# Substitutions in a nanobody against a Micromonosporaceae GntR-family transcriptional regulator

Target, a GntR-family transcriptional regulator from Micromonosporaceae: MLLSQSVINTGRANRLQGASVPIPPTMNELISDLLKRIEVGELRPGSQIPSTQELSDHYDLSLSTIHRAVARLREQGVLVGRPGRGVFVAERPQH

Starting nanobody, numbered sequentially along the chain: QVQLQESGGGLVQPGGSLRLSCAASGRTSRFYIDGWFRQAPGKGREFVASINSSGRRTDYTDSVKGRFTISRDNAKNTMYLQMNNLKPEDTATYYCARSSKLLRSINLENVDHWGQGTQVTVSS

Predicted complex (target, then binder):
């Protein structure tokens, strides 16, 4: 199953269609996917996330949408920016 | 769990064409990279081509550029490898592969799911 029930806000609950329809990801789906990858350990605390261009290519979202999603996660303390170094997963989630 | 099933392999003369298909079924993430790998007799499995889940990003190994085209039809959950101007050195078992990891490229170390393979033989 692609979703963590405790992490995913609205998910796919109301859109249970069987067909594989190529719907571009929304910003919320991008944020949820990044949070899931952190939860399962693919993106480790202290590690650098892929560049904005790499994320744009992977998710098929504009650079501005990626930037806004990353900024939101930085505001929440999930990601941290390091000038000249990039954006990193926070070392520890703090209360 | 996704299942991948290749089809379309066969015997073809040099200069000929084949189209391989890889049908995906089962549950999968929405964000992944698919690829084709091949394994010639007595050799390791090597990268041929890749395509991301939207179909916008493709990549090819140098020896097939200009001859092979990877594509996908997401309504059918199927990716394709159009193989033109085939050469004897293209003879191999061709495997489709999927990785759901957050990557720009797919390689042997990050593949999550493999198909069972389809044989392509290019012989005069």
């Amino acid at each position: 199953m692609l979703l963590s029930q405790s992490v995913i806000n609205t998910g796919r609950a109301n859109r249970l269609q069987g067909a594989s329809v190529p719907i571009p990801p929304t910003m919320n789906e991008l944020i949820s996917d990044l949070l899931k990858r952190i939860e399962v350990g693919e993106l480790r605390p202290g590690s650098q996330i892929p560049s904005t261009q790499e994320l744009s290519d992977h998710y098929d979202l504009s650079l501005s949408t990626i930037h806004r999603a990353v900024a939101r996660l930085r505001e929440q303390g999930v990601l941290v920016g390091r000038p000249g170094r990039g954006v990193f997963v926070a070392e520890r989630p703090q209360h | 769990q996704v299942q991948l099933q290749e089809s379309g392999g066969g015997l073809v003369q040099p200069g000929g064409s084949l189209r391989l298909s890889c049908a995906a079924s089962g549950r999968t993430s929405r964000f992944y990279i698919d690829g084709w790998f091949r394994q010639a007799p007595g050799k390791g499995r090597e990268f041929v081509a890749s395509i991301n889940s939207s179909g916008r990003r493709t990549d090819y190994t140098d020896s097939v550029k200009g001859r092979f085209t990877i594509s996908r039809d997401n309504a059918k959950n199927t990716m394709y490898l159009q193989m033109n101007n085939l050469k004897p050195e293209d003879t191999a078992t061709y495997y489709c592969a999927r990785s759901s990891k957050l990557l720009r490229s797919i390689n042997l170390e990050n593949v999550d799911h493999w198909g069972q393979g389809t044989q392509v033989t290019v012989s005069s």

All structures and binding effects described here were computed, not measured.

## Trial 1: S29→D, S100→R and K101→R

Combining S29→D in CDR1 with S100→R and K101→R in CDR3 left the ranking essentially unchanged, so the starting design remained the current lead. Binder position 29 made no stable contact in either form. Position 100 hydrogen-bonded to target R37 through its backbone, which arginine preserved, and position 101 still only grazed target R37, E42 and H58.

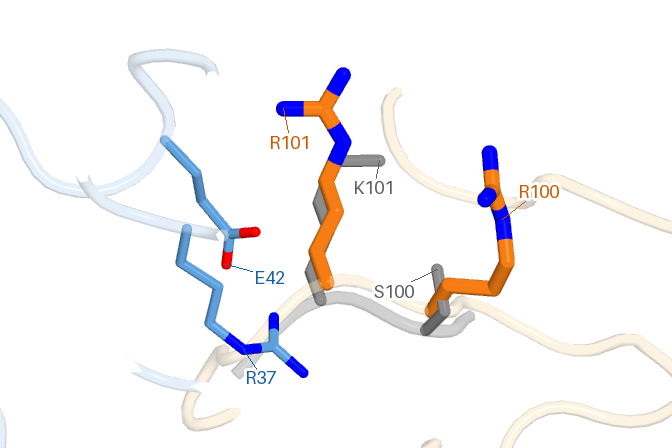
K101→R and S100→R beside target R37 and E42, with old side chains gray, new ones orange and target residues blue. Here and below, any dashes link polar atoms that lie close in one sampled model; some don't hold up in repeat predictions, and the text doesn't count them.

## Trial 2: R30→A, F31→N and R57→N

R30→A and F31→N in CDR1, with R57→N in CDR2, were predicted to diminish binding and were dropped. In the current lead, R30 formed a salt bridge with target E29 and a hydrogen bond to the target I23 backbone. Binder F31 lay against target P25, D33 and Y59, and binder R57 against target D57. The variant could not be placed reliably, and any of the shortened side chains may have contributed.

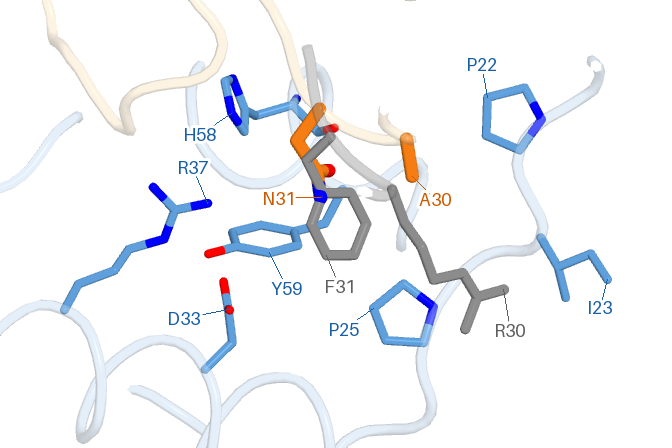
F31→N and R30→A with target residues including I23, P25, D33 and Y59.

## Trial 3: N52→S

The predicted effect of N52→S in CDR2 was neutral, and it was not kept. Asparagine had only brushed target D57 and D60, while serine made no lasting contact and the pose shifted. The original side chain probably contributed little.

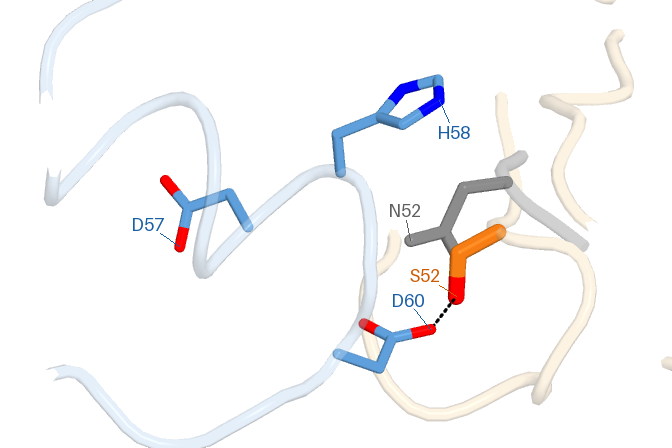
N52→S near target D57, H58 and D60.

## Trial 4: S54→Y, L102→G and L103→Y

A variant with S54→Y in CDR2 and L102→G and L103→Y in CDR3 ranked lower and was discarded. Binder S54 had hydrogen-bonded to target D60, and L103 had skimmed target H58. Binder L102 had nestled among target R37, L43, P50, L55, H58 and Y59, with its backbone bonded to target E42. No dependable pose emerged. Emptying this largely nonpolar site was a plausible cause, although the tyrosines may also have hurt.

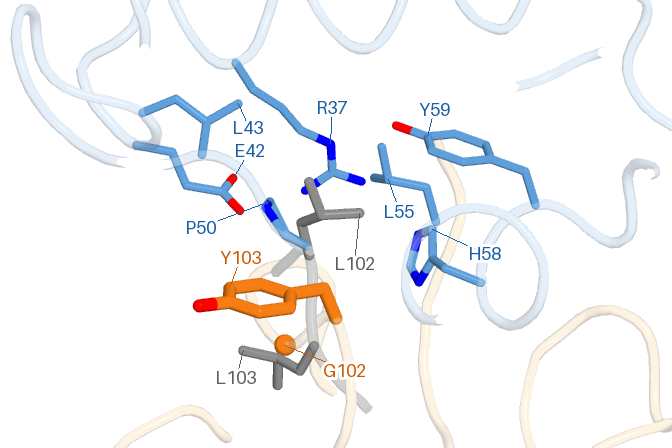
L102→G and L103→Y, overlaid on the earlier pose, with target residues including R37, P50, H58 and Y59.

## Trial 5: S29→D, R57→G and L103→F

S29→D, R57→G and L103→F together were expected to hurt and were not adopted. The variant's placement was uncertain. Glycine removed the binder side chain that had rested on target D57, and phenylalanine added bulk where leucine had lightly touched target H58. Either seemed a likelier cause than S29→D, which had been tolerated in trial 1.

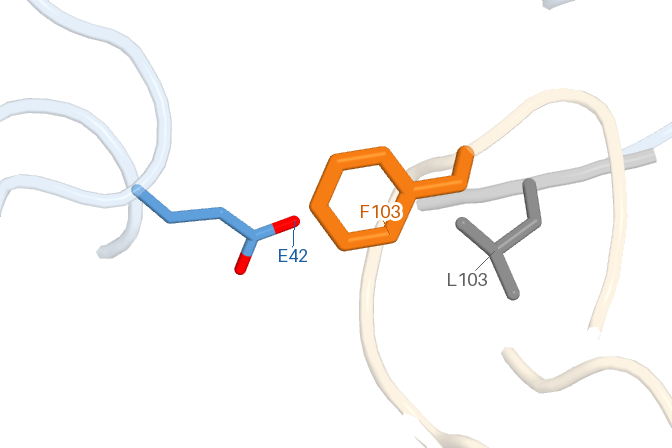
L103→F near target E42.

## Trial 6: S29→F, L103→I and R104→K

With S29→F, L103→I and R104→K, the design ranked about level with the current lead, which was retained. Binder F29 reached target K36 and R37, where serine had made no stable contact. K104 sat more closely against target E54 than arginine had, and I103 stayed marginal to target H58. The added contacts brought no clear predicted benefit.

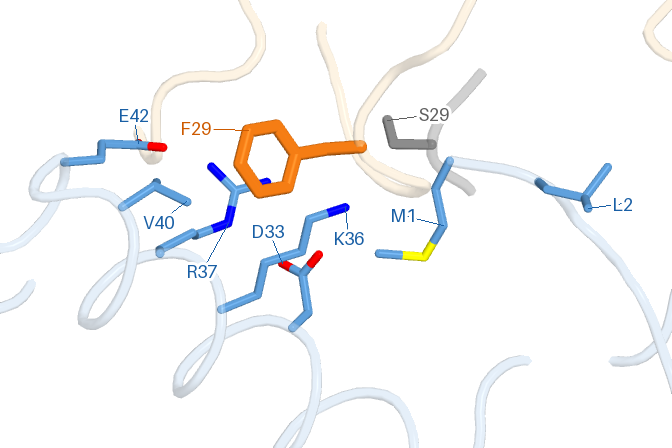
S29→F with target residues including D33, K36 and R37.

## Trial 7: R30→G, F31→Y and L102→V

The predicted effect of R30→G, F31→Y and L102→V was negative, and the set was rejected. No trustworthy pose was obtained. Glycine could not reproduce the arginine's bonds to target E29 and I23, tyrosine added a hydroxyl to the ring beside target P25 and Y59, and valine had less reach toward target P50 and H58. Their individual effects could not be separated.

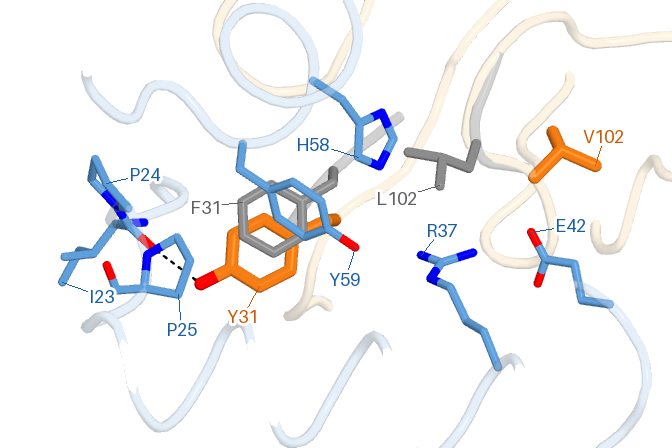
L102→V and F31→Y with target residues including P25, R37, H58 and Y59.

## Trial 8: L103→P

L103→P alone made no appreciable difference to the ranking and was not carried forward. Like leucine, proline only grazed target H58, although the pose moved and binder R30 came to rest on target P25. The leucine side chain appeared dispensable.

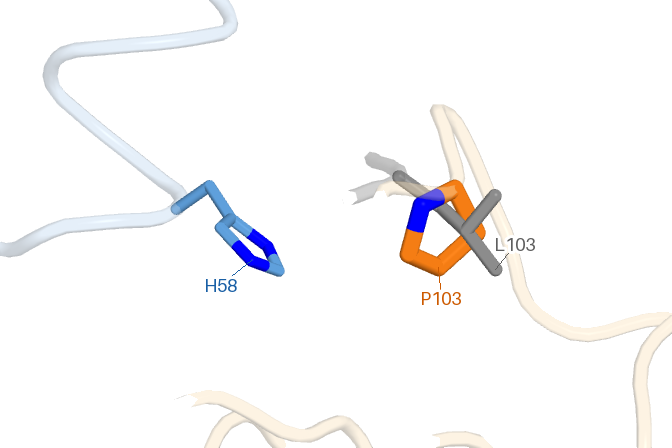
L103→P beside target H58, with the old binder overlaid on the new pose.

## Trial 9: K101→D

K101→D was predicted to diminish binding and was set aside. Lysine had made only glancing contact with target R37, E42 and H58, yet the aspartate variant had no reliable pose. Repulsion from target E42 was a reasonable inference, consistent with the tolerance of arginine here in trial 1.

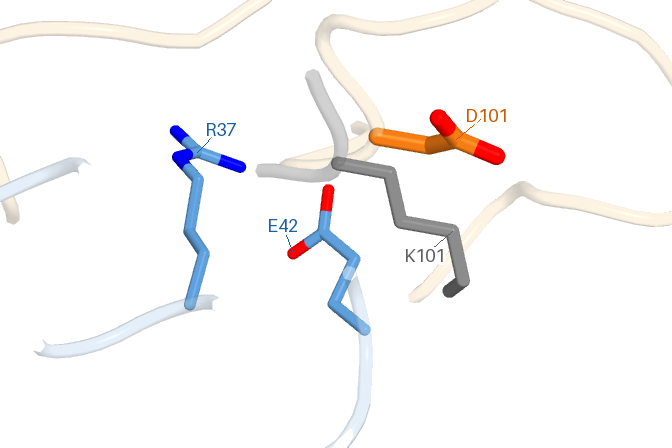
K101→D, overlaid on the earlier pose, near target R37 and E42.

## Trial 10: N52→R

The modelled interface improved with N52→R, and this variant became the current lead. Where asparagine had scarcely reached target D57 and D60, arginine lay against D57 and hydrogen-bonded to target H58. Binder R30 also gained contact with target P25. The longer side chain apparently bridged a gap to the target helix that asparagine and serine left open.

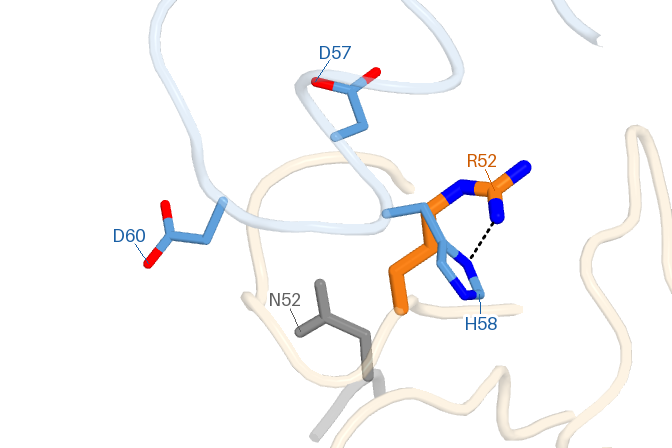
N52→R with target D57, H58 and D60.

## Trial 11: F31→R

F31→R ranked far lower and was discarded. In the current lead, the phenylalanine ring rested on target P25, H58 and Y59, whereas the arginine variant could not be positioned with confidence. A charged, flexible side chain was probably a poor match for this patch of rings.

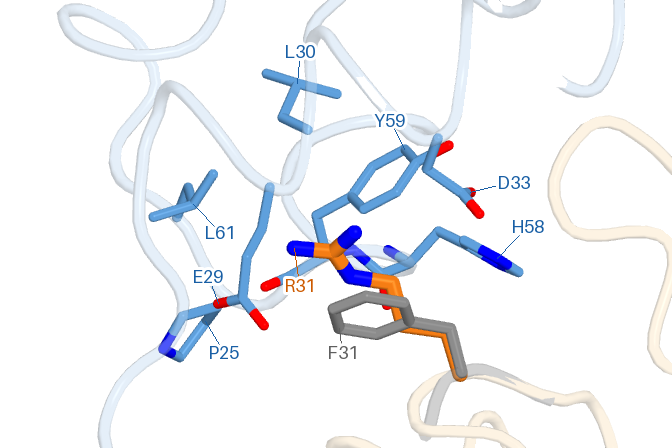
F31→R, overlaid on the earlier pose, with target residues including P25, H58 and Y59.

## Trial 12: R30→H, S54→D and K101→G

R30→H, S54→D and K101→G were jointly expected to hurt, leaving the current lead in place. Binder R30 had engaged target I23, P25 and E29, and K101 had leaned on target E42. Binder S54 had bonded to the target D57 backbone and touched target D60. The variant's pose was unresolved. Removing positive charge and adding a carboxylate may have disfavored these acidic surroundings, but no substitution was isolated.

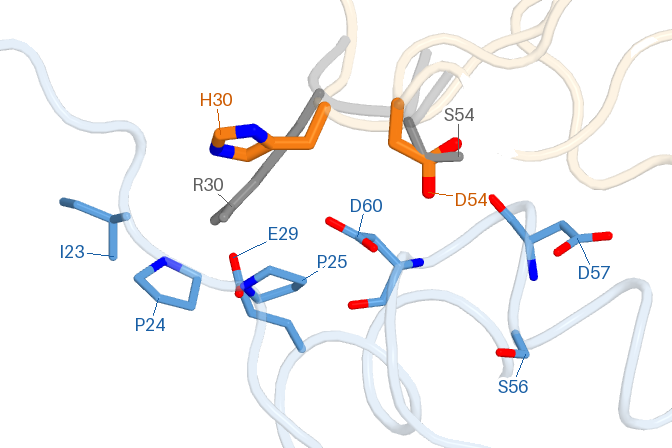
R30→H and S54→D, overlaid on the earlier pose, with target residues including I23, E29, D57 and D60.

## Trial 13: F31→I, I33→V and L103→I

F31→I and I33→V in CDR1, with L103→I in CDR3, were predicted to boost binding substantially, and all were carried into the current lead. Binder I31 kept the contacts with target H58 and Y59 but gave up P25. Positions 33 and 103 had lacked stable contacts, but V33 now brushed target H58 and the I103 backbone hydrogen-bonded to it. Elsewhere, binder R56 gained a hydrogen bond to target S56, while binder S54 lost contact with target D60 and binder L102 with target L55.

The compact, branched side chains may have let the loops settle more closely around target H58. None could be credited alone, and L103→I had also been part of the neutral set in trial 6.

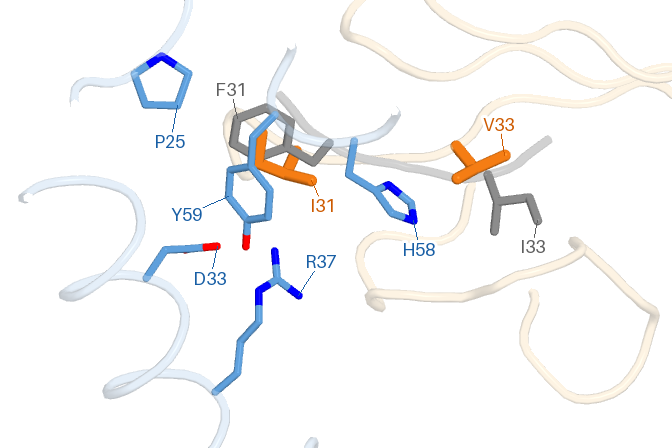
F31→I and I33→V with target residues including P25, H58 and Y59.

## Trial 14: S54→T

The modelled interface deteriorated with S54→T, so serine was retained. Threonine preserved the hydrogen bond to the target D57 backbone and added contact with target Y59 and D60, but binder R30 lost contact with target P25. The extra methyl group may have nudged the binder out of position, although the contacts did not clearly explain the result.

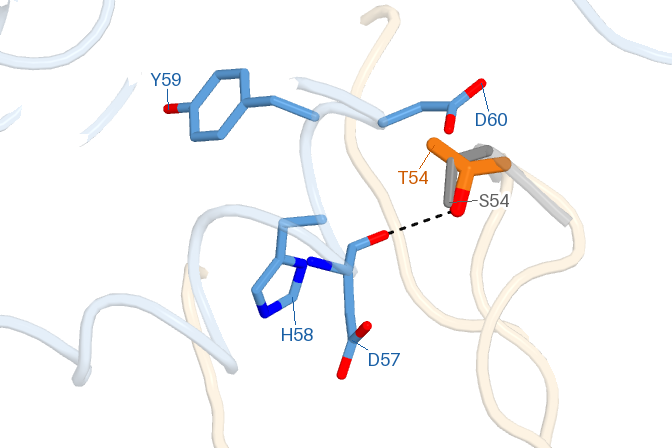
S54→T with target D57, H58, Y59 and D60.

## Trial 15: R52→Y

R52→Y ranked higher and became the current lead. By this stage, binder R52 rested only on target H58. Tyrosine covered both target D57 and H58, while binder R57 lost its contact with D57. As both arginine and tyrosine had helped, reach seemed more important here than positive charge, and the rigid ring may have offered a better packing surface.

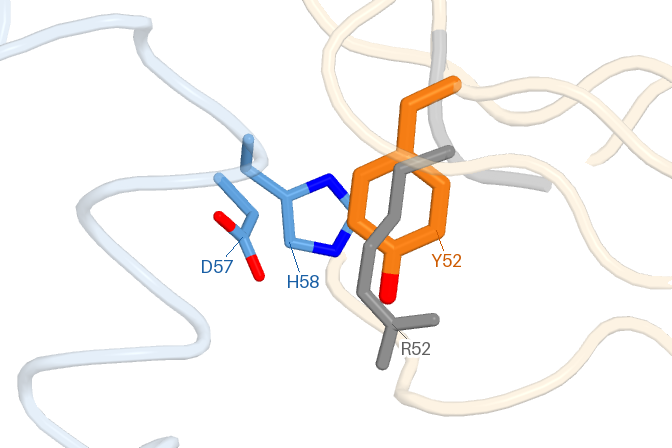
R52→Y against target D57 and H58.

## Trial 16: R56→Y

The predicted effect of R56→Y in CDR2 was strongly negative, and it was rejected. Arginine had formed salt bridges with target D57 and D60 and a hydrogen bond to the target S56 backbone. Tyrosine merely grazed target D33 in a shifted pose, and binder framework residue N74 lost contact with target P22. The charged interactions had probably helped to fix the binder's orientation.

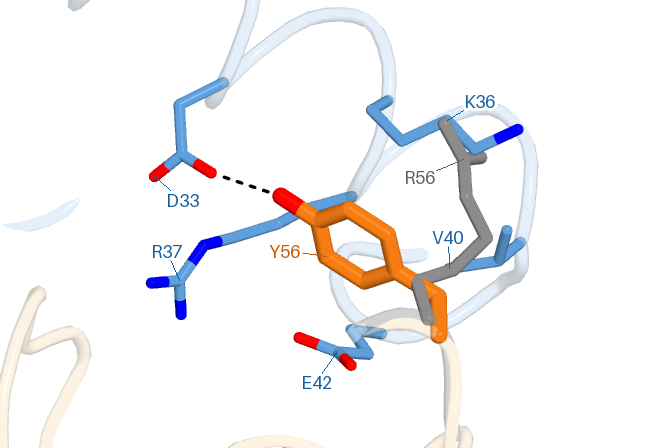
R56→Y, with the old binder overlaid on the new pose, and target residues including D33, K36 and R37.

## The resulting design

The best design came from trial 15 and differed from the start by F31→I, I33→V, N52→Y and L103→I. It ranked far higher than the starting nanobody, and its interface was predicted with confidence.

Final sequence: QVQLQESGGGLVQPGGSLRLSCAASGRTSRIYVDGWFRQAPGKGREFVASIYSSGRRTDYTDSVKGRFTISRDNAKNTMYLQMNNLKPEDTATYYCARSSKLIRSINLENVDHWGQGTQVTVSS

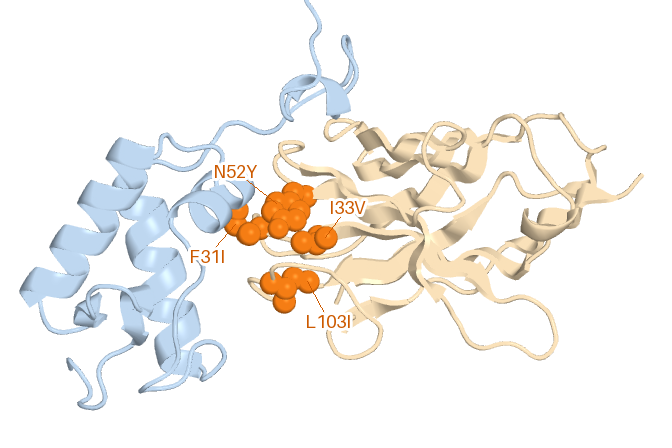
The whole final complex, with the target pale blue, the binder pale orange and side chains that differ from the start as orange spheres.

## What the predictions favored against this target

The predictions favored close packing around target H58 and Y59. Binder position 31 suited a nonpolar side chain, with isoleucine adopted alongside V33 and I103, and position 52 suited a large one, with tyrosine the best tried. Binder L102 lay among target R37, P50, H58 and Y59. Smaller residues there ranked lower, though only in combination with other substitutions.

Basic binder residues met the surrounding acids: R56 with target D57 and D60, R30 with E29, K101 with E42 and R104 with E54. The evidence was strongest for R56, while R30 was never replaced alone. Position 54 favored a small serine bonded to the target D57 backbone. The binder backbone at 100, 102 and 103 supplied hydrogen bonds to target R37, E42 and H58, respectively, and framework N74 engaged target S20 and P22.

The clearest binder substitutions to avoid, according to the predictions, were arginine at 31 and tyrosine at 56, followed by aspartate at 101 and threonine at 54. Additional contacts did not by themselves ensure a higher rank.